# Reshaping a nanobody against a ChrR-like cupin

A valine sits in a loop of the target, a ChrR-like cupin domain-containing protein from Rhodobacterales, with small residues and prolines on either side. That loop offers a binder two things: compact nonpolar surfaces to lean against, and backbone groups available for hydrogen bonds. Here we follow a 112-residue nanobody through replacements in and around its interface with this site. Every structure and binding outcome below comes from computation, with no experimental measurement behind it.

Target sequence: MKKPLAITLLLMAGAAIAETTDIQLLSTDDLDWTQTSEGVAFAALKGDRFAEPYQAMVRLPAGTVSPPHVKTANMYGVLLQGEMIHYAINEDPETVRKIGPGSFYAIAGGLAHTSACVSETPCLAYLYQDGAFDFNLISN

Starting nanobody: EVQLVESGGGLVQAGGSLRLSCVASGITVRERYLAWYRQPPGNERDWVATIVPGLILYADSVKGRFTVSRDNAKNTLYLQMNSLEPEDTATYYCWDMETDIWGQGTLVTVSS

This is the structural model for those sequences.
């Protein structure tokens, strides 16, 4: 009796066709908010903020003040609601201007700073960082 | 267990003054990130003032009339309220930012 011929079937693993559109639309109701222990909430727009460059919406309760801290990546923001201050820990806080809706701000990676929501309403901003999020407190 | 207990509220005529106290336990008020909020009847909770090391921030509606201070020996946060207006009528709360713990509040009523 002759041995059966083994036919090796080469399965073509077809890559799933990229289905992403070039347009992404997220309404306010589509935002998925994650609360942090500091009272700041994040809603992801693009990227995983713990692993890579990312974009998010951030929401701070009125009167929230970050402790002095450093982030590794550069941070760029556009304020959408409320009023904020941002200052380096070696600046005089009495000289710091409030910024309001439509304002752009940039905070260099490695700069020790404090941020505060100083309006009676919550602050809302679009945020971009060119690296992963971290939050490194400054000890005395 | 962290607790915040507000006191010193009451009825006062417009133009009057009150001092509120927030006694803390389970934390120290020294160099703590603490705030005062208020909730007018039938309305949402509004920010009043925040105290952090080296900085005190006030809502525009109270700036110049209200003063926040700490007494580290009594472990107490104060809110001195001067030139009170009927619009200042609210339940006043203190808040610990690190733990997200609120006190139970003290009612302030400002009559005209």
């Amino acid at each position: 009796m002759k041995k059966p011929l083994a036919i090796t079937l080469l399965l073509m693993a077809g890559a799933a066709i990229a289905e992403t559109t070039d347009i992404q639309l997220l309404s306010t109701d589509d935002l998925d908010w994650t609360q942090t222990s500091e009272g700041v909430a994040f809603a992801a727009l693009k990227g995983d903020r713990f692993a890579e460059p990312y974009q998010a919406m951030v929401r701070l309760p009125a009167g929230t003040v970050s402790p002095p801290h450093v982030k590794t990546a550069n941070m760029y923001g556009v304020l959408l609601q409320g009023e904020m201050i941002h200052y380096a820990i070696n600046e005089d806080p009495e000289t710091v201007r409030k910024i309001g809706p439509g304002s752009f701000y940039a905070i260099a990676g490695g700069l020790a700073h404090t941020s505060a929501c100083v309006s009676e309403t919550p602050c809302l901003a679009y945020l971009y960082q060119d690296g992963a999020f971290d939050f490194n407190l400054i000890s005395n | 267990e962290v607790q915040l207990v507000e006191s010193g509220g009451g009825l006062v005529q417009a133009g009057g003054s009150l001092r509120l106290s927030c006694v803390a336990s389970g934390i120290t008020v020294r160099e703590r990130y603490l705030a005062w909020y208020r909730q007018p009847p039938g309305n949402e909770r509004d920010w009043v003032a925040t105290i952090v090391p080296g900085l005190i921030l006030y809502a525009d509606s109270v700036k110049g009339r209200f003063t926040v201070s700490r007494d580290n020996a009594k472990n107490t946060l104060y809110l001195q309220m001067n030139s009170l207006e009927p619009e200042d009528t609210a339940t006043y709360y203190c808040w610990d930012m690190e733990t997200d713990i609120w006190g139970q509040g003290t009612l302030v009523t400002v009559s005209s």

Residues are numbered sequentially along each chain, not by an antibody scheme. In the starting model, the binder's Y33 in CDR1 rests on that valine, V65, and on target P67. Binder Y37 and T50 hydrogen-bond to the backbone of target A62 and G63, respectively. The binder's framework residue W47 spans this loop and a second one carrying target V118 and S119, while binder S61 hydrogen-bonds to target E120.

A script chooses the replacements. Each mutant is built on, and compared with, the best design so far, called the parent.

Mutant 1. If Y33H/E98L were made, binding would probably be severely compromised. In the parent, Y33 covers target V65 and P67, while E98 in CDR3 has no lasting partner. The mutant cannot be placed on the target with confidence, so there are no new contacts to read. Histidine's smaller, more polar ring may cover the patch less well, but its effect cannot be separated from the leucine's.

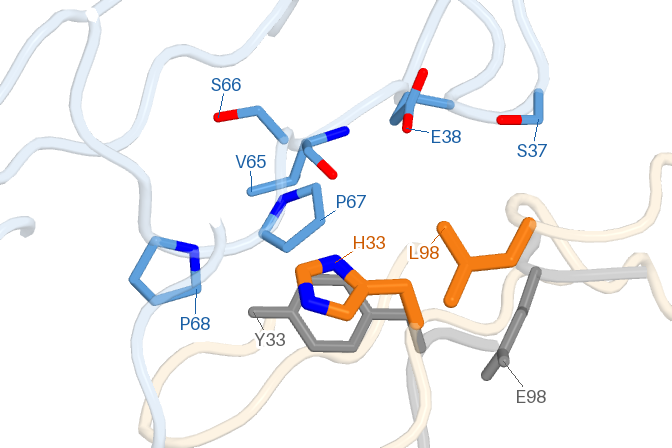
Y33H/E98L near target E38, V65 and P67, with old side chains in gray, new ones in orange and target residues in blue. Here and below, any dashes link polar atoms that lie close in one sampled model; only those that persist from model to model count as bonds in the text.

Mutant 2. The Y33T/A59F variant is predicted to be a far weaker binder than the parent. Threonine leaves a short branch where the ring met target V65 and P67. In CDR2, phenylalanine adds a large ring where little A59 lay against target E120. No reliable pose emerges, and either lost coverage or new crowding could be responsible.

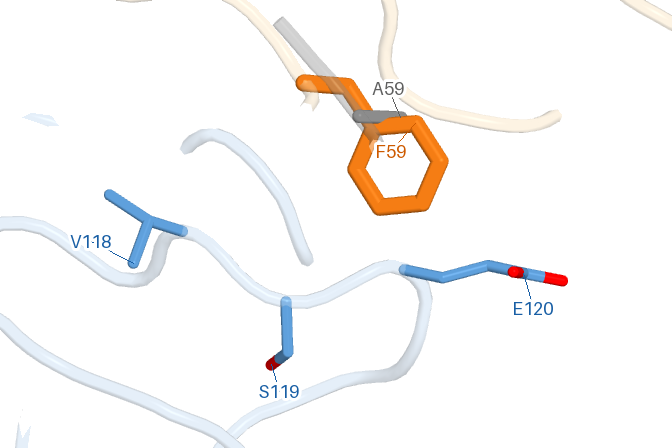
The A59F replacement beside target V118, S119 and E120.

Mutant 3. With L55M/L57F, the nanobody is expected to grip the target much worse. Both leucines belong to CDR2: L55 touches target Y87 and P93, and L57 touches target V118. Their replacements are also hydrophobic, yet the model finds no convincing arrangement. Shape may therefore matter at one or both sites, since methionine is unbranched and phenylalanine is broad and flat.

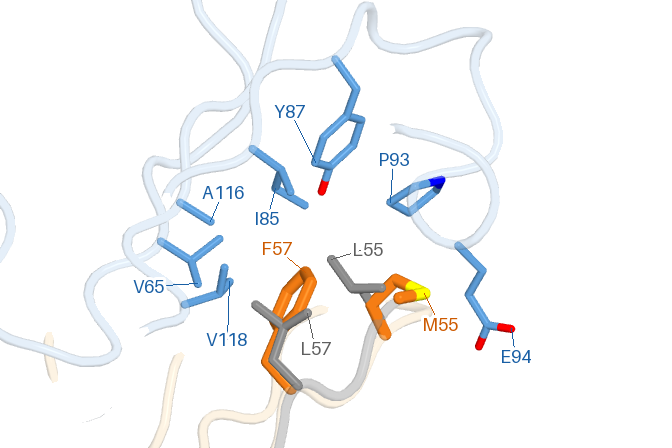
L55M/L57F with target Y87, P93 and V118.

Mutant 4. Making V52A/D100N would probably improve binding. Alanine gives up the contact that V52 in CDR2 made with target V65. In CDR3, D100 had no steady partner, whereas N100 just brushes target T36, S37 and G39. Binder Y33 now reaches target P68, W47 trades target V118 for E120, and binder D60 loses both a salt bridge to target K98 and an unfavorable approach to target E83. Removing a negative charge near target E38 may help, though neither replacement is tested alone. This mutant becomes the parent.

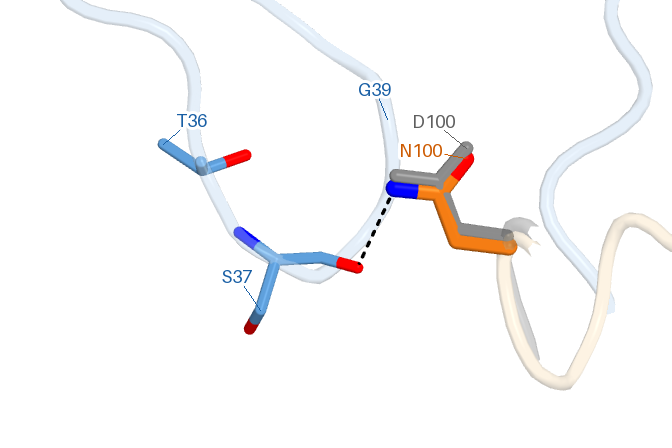
D100N near target T36, S37 and G39, with the old binder laid onto the new pose.

Mutant 5. The E98F variant is modelled as a weaker binder than its parent. In that parent, binder E98 lies against target L137. Phenylalanine settles on target P67 instead, while binder Y33 loses target P68 and W47 regains target V118. Aromatic rings often pair well with proline, so these contacts offer no clear reason for the decline.

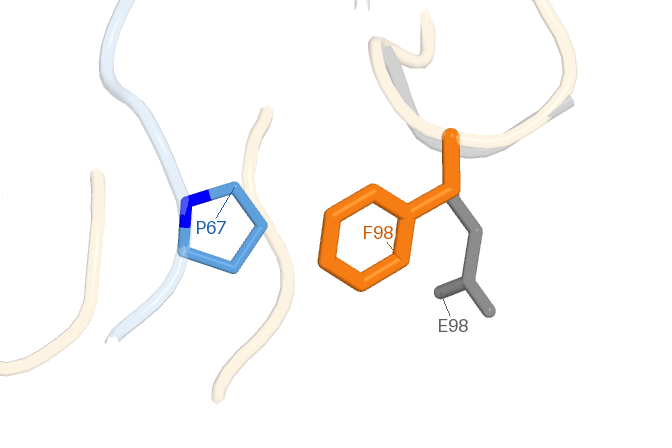
E98F beside target P67, with the old binder superimposed on the new pose.

Mutant 6. With Y33D/P53N, the predicted grip is far worse. The parent's Y33 spreads over target V65, P67 and P68, while P53 in CDR2 only grazes target P93. The mutant has no trustworthy pose. A charged aspartate is plausibly a poor match for a valine and two prolines, although removing the binder's own proline could also loosen CDR2.

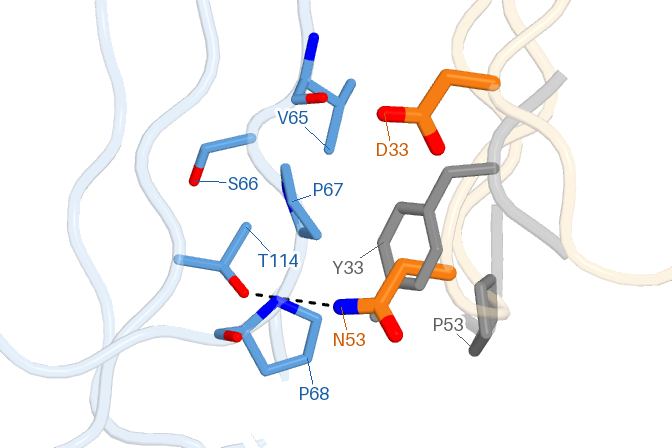
Y33D/P53N with target V65, P67 and P68.

Mutant 7. If T50F/L57F were introduced, binding would be expected to suffer badly. In the parent's CDR2, T50 hydrogen-bonds to the backbone of target G63 and L57 meets target V118. Phenylalanine has no hydroxyl to offer, and two new rings may overfill the space. The model cannot settle on a complex, as with the earlier pair containing L57F, but neither pair isolates that replacement.

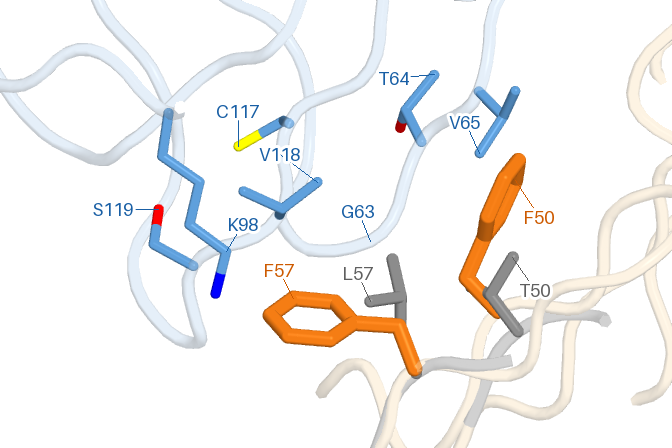
T50F/L57F near target G63, V65 and V118, with the mutant laid onto the parent's pose.

Mutant 8. The L55V variant is computed to bind more weakly than the parent. Valine still touches target P93, as leucine did, but it is one carbon shorter and the surrounding contacts shift. Binder W47 and T50 gain target V118 and V65, respectively, while Y33 loses target P68. Target E120 loses a backbone hydrogen bond with binder D60 and ends up near the like-charged binder D46. Leucine's extra reach may help seat this side of the nanobody.

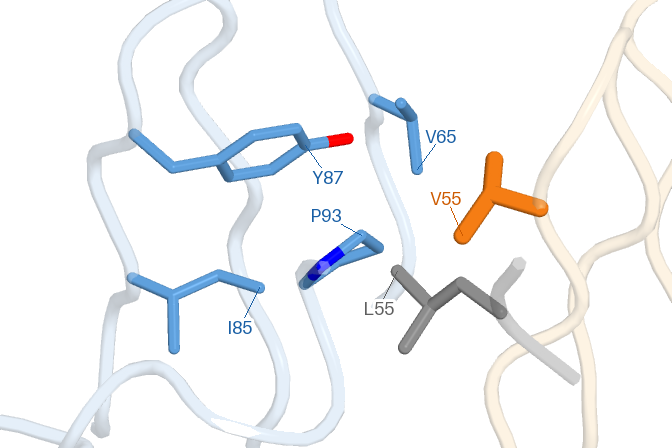
L55V among target V65, I85, Y87 and P93.

Mutant 9. With E98G, the nanobody is predicted to hold the target less well. Glycine has no side chain to maintain the contact with target L137 and finds no substitute. Binder N100 settles against target S37, while Y33 slips off target P68. One possible cost is a more flexible CDR3, which would have more freedom to lose on binding.

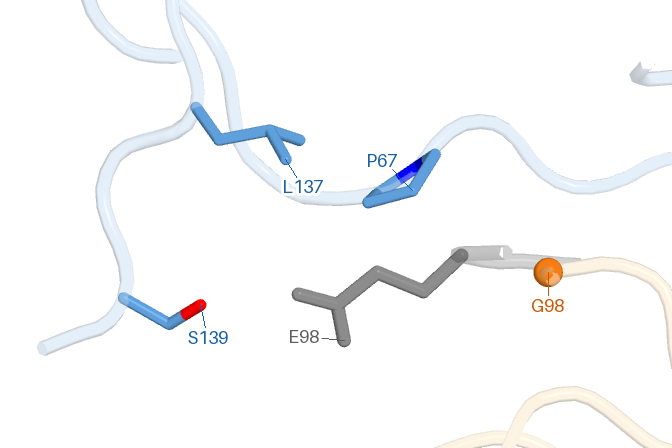
E98G with target P67, L137 and S139.

Mutant 10. Making M97G/T99N would probably weaken binding a great deal. Both positions are in CDR3, where M97 lies across target T64, V65 and P67 and T99 has no regular contact. The mutant yields no dependable pose. Stripping away the side chain that covers the loop is the likelier cause, though the paired change leaves this unproven.

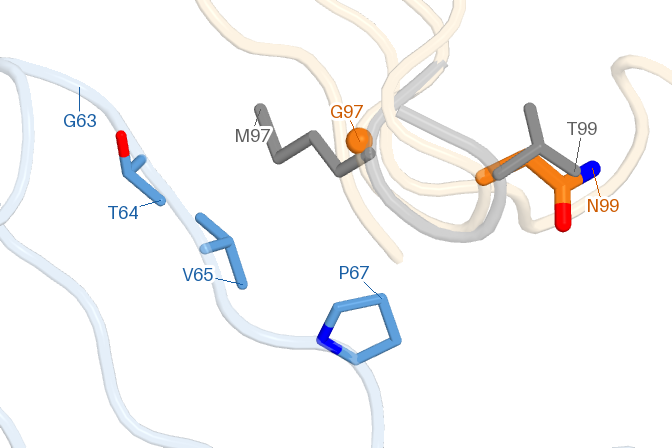
M97G/T99N near target T64, V65 and P67, with the mutant superimposed on the parent's pose.

Mutant 11. The Y33H/E98L variant, now built on the parent carrying V52A/D100N, is predicted to be a weaker binder. This time there are contacts to inspect. H33 keeps target V65 and P67 and hydrogen-bonds to the backbone of V65 and S66, but lacks tyrosine's contact with P68. L98 retains target L137 and adds P67. Elsewhere, binder A52 gains target V65 and W47 loses target S119. New hydrogen bonds need not be a net gain, perhaps because polar groups must shed water to form them.

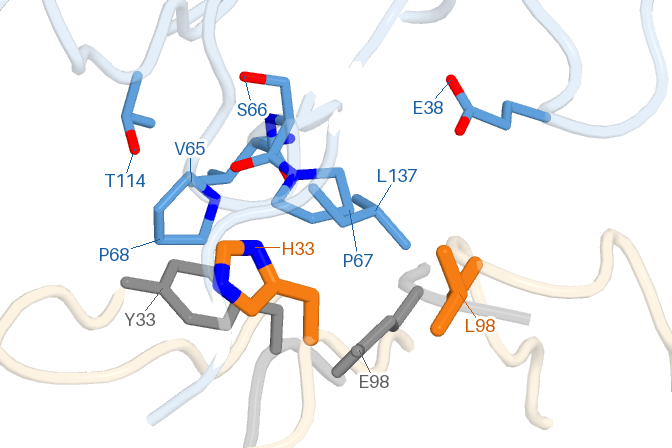
Y33H/E98L with target V65, S66, P67, P68 and L137.

Mutant 12. With W95R/E98Q, the nanobody is expected to grip the target better. In CDR3, W95 simply rested against target T64, whereas R95 hydrogen-bonds to it. Binder residue 98 moves from target L137 to P67, and binder D60 gains contact with target E120. Both replacements make CDR3 more positive, which may suit a site bordered by target E38, but the credit belongs to the pair. Both are carried into the new parent.

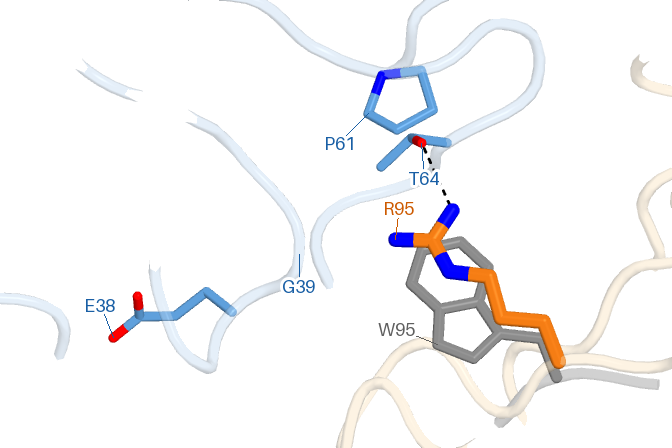
W95R beside target E38, G39, P61 and T64.

Mutant 13. If M97Q were made, binding would probably be improved. Methionine touched target T64 and V65. Glutamine, of similar length, stays against T64 and uses its amide to hydrogen-bond to the backbone of V65, a plausible source of the gain. Binder Y37 and W47 add contacts with target A62 and V118, respectively. There are apparent costs too: binder D46 approaches target E120, binder D60 loses its backbone hydrogen bond there, and binder Y33 and L57 let go of target P68 and V118. The P68 contact, also lost in several weaker mutants, thus looks dispensable. M97Q joins the parent.

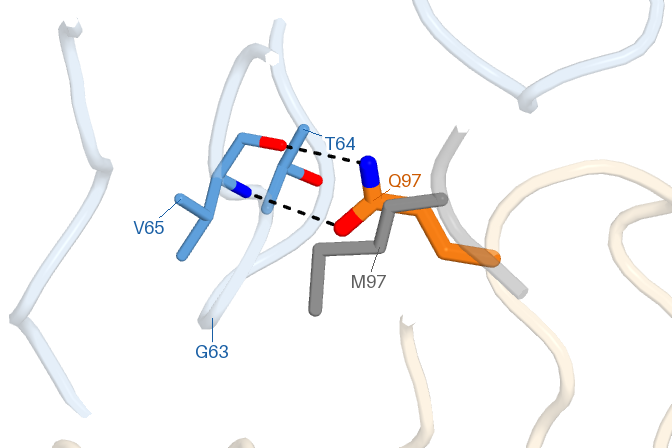
M97Q alongside target G63, T64 and V65.

Mutant 14. The Y33L variant is modelled as a far weaker binder than the parent. Leucine touches the same target residues as tyrosine, V65 and P67. Elsewhere, binder L55 loses target V65, and binder K63 comes near another positive charge, target K98. These changes hardly explain so large a drop. Still, this single replacement suggests that tyrosine's flat ring or its hydroxyl supplies something that hydrophobicity alone does not.

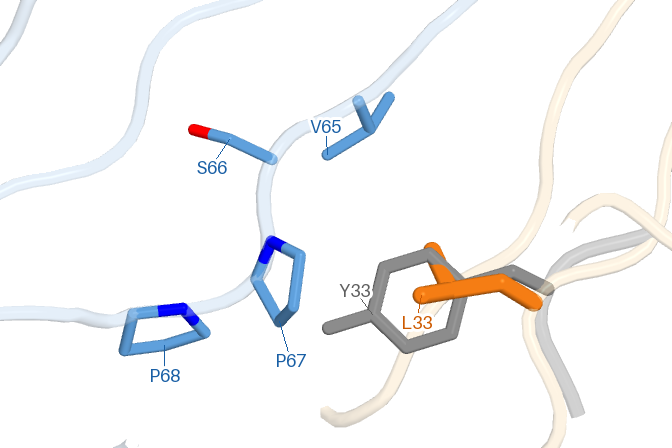
Y33L against target V65, S66, P67 and P68.

Mutant 15. With T28S, the computed grip on the target is about the same. Neither threonine nor serine makes a persistent target contact from this CDR1 position, so losing a methyl group presumably matters little. The parent keeps T28.

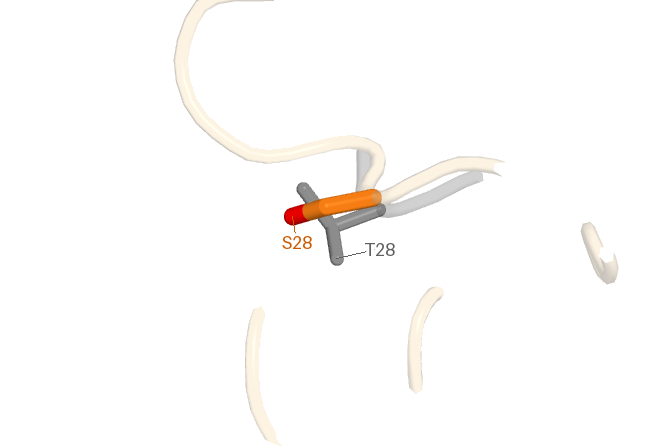
T28S, with no target residue close enough to be drawn.

Mutant 16. Introducing Y33G/R95G would probably compromise binding. In the current parent, Y33 covers target V65 and P67, while R95 leans on target P61 and hydrogen-bonds to the backbone of target E38. Neither glycine keeps a steady contact. Binder Y37 and W47 lose some packing, while L55 and L57 gain target I85 and V118. Target E120 recovers its backbone hydrogen bond with binder D60 and is no longer close to binder D46. These shifts may cushion the loss, but it is unclear why the decline is smaller than with Y33L.

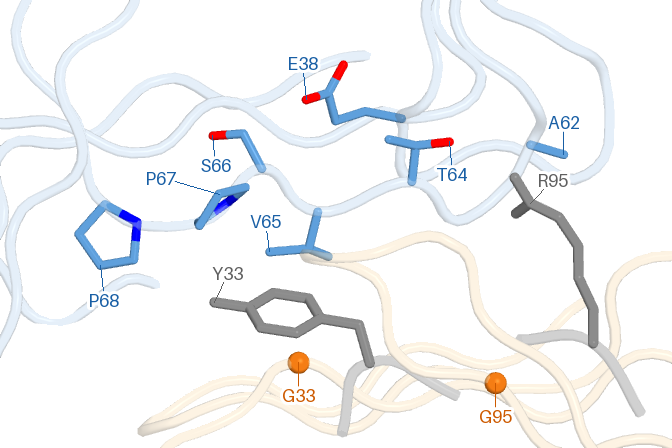
Y33G/R95G with target E38, T64, V65 and P67.

Mutant 17. The T50R/R95F variant is predicted to be a much weaker binder than the parent, and it has no credible pose. T50 fits against target V65 while hydrogen-bonding to the G63 backbone, a space that may be too tight for arginine. Phenylalanine at binder position 95, meanwhile, cannot reproduce arginine's hydrogen bond to the backbone of target E38. Either replacement could account for the result.

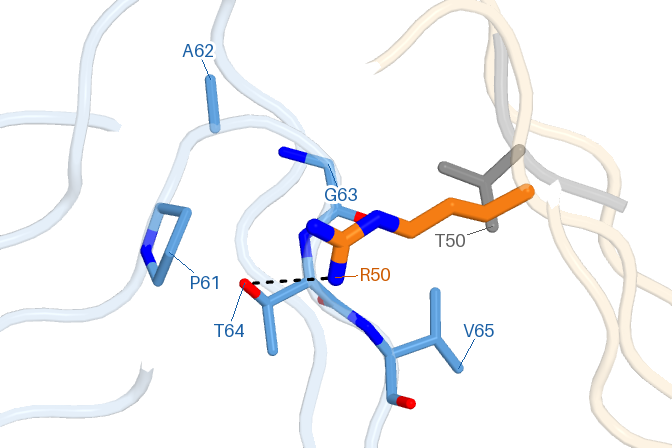
T50R beside the target loop from P61 to V65.

The best design overall is mutant 13, which carries V52A/W95R/M97Q/E98Q/D100N. It is predicted to bind far better than the starting nanobody, and its interface is modelled with confidence.

Final sequence: EVQLVESGGGLVQAGGSLRLSCVASGITVRERYLAWYRQPPGNERDWVATIAPGLILYADSVKGRFTVSRDNAKNTLYLQMNSLEPEDTATYYCRDQQTNIWGQGTLVTVSS

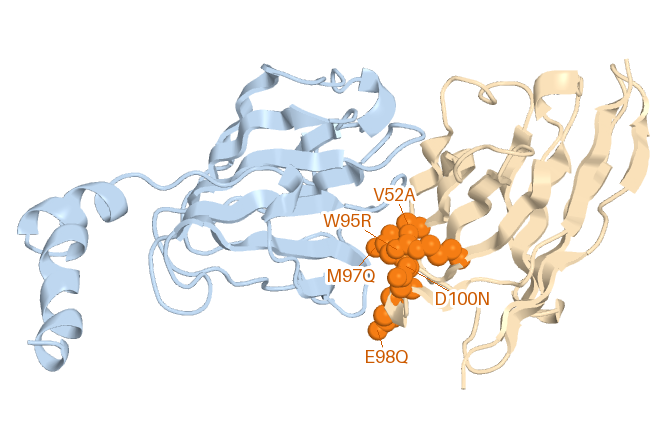
The whole final complex, with the target in pale blue, the binder in pale orange and side chains that differ from the start as orange spheres.

So what does this target want from a binder? The predictions favor covering the nonpolar face of its P61 to P67 loop while hydrogen-bonding to the backbone. On the binder, that means tyrosine at 33 over target V65 and P67, with Y37, a compact T50 and Q97 bonding to target A62, G63 and V65, respectively. Of the retained replacements, only M97Q shows its benefit alone. Binder L55 is preferred to valine beside target P93. Binder W47 and S61 hold the loop around target E120, although they, like Y37, are never varied.

In CDR3, the predictions favor polar side chains and less negative charge, with arginine at 95, glutamine at 98 and asparagine at 100, each adopted as half of a pair. They disfavor every tested mutant that replaces Y33, as well as phenylalanine or glycine at binder position 98. Paired replacements also caution, less directly, against glycine at 95 or 97 and against bulkier side chains at 50, 57 or 59.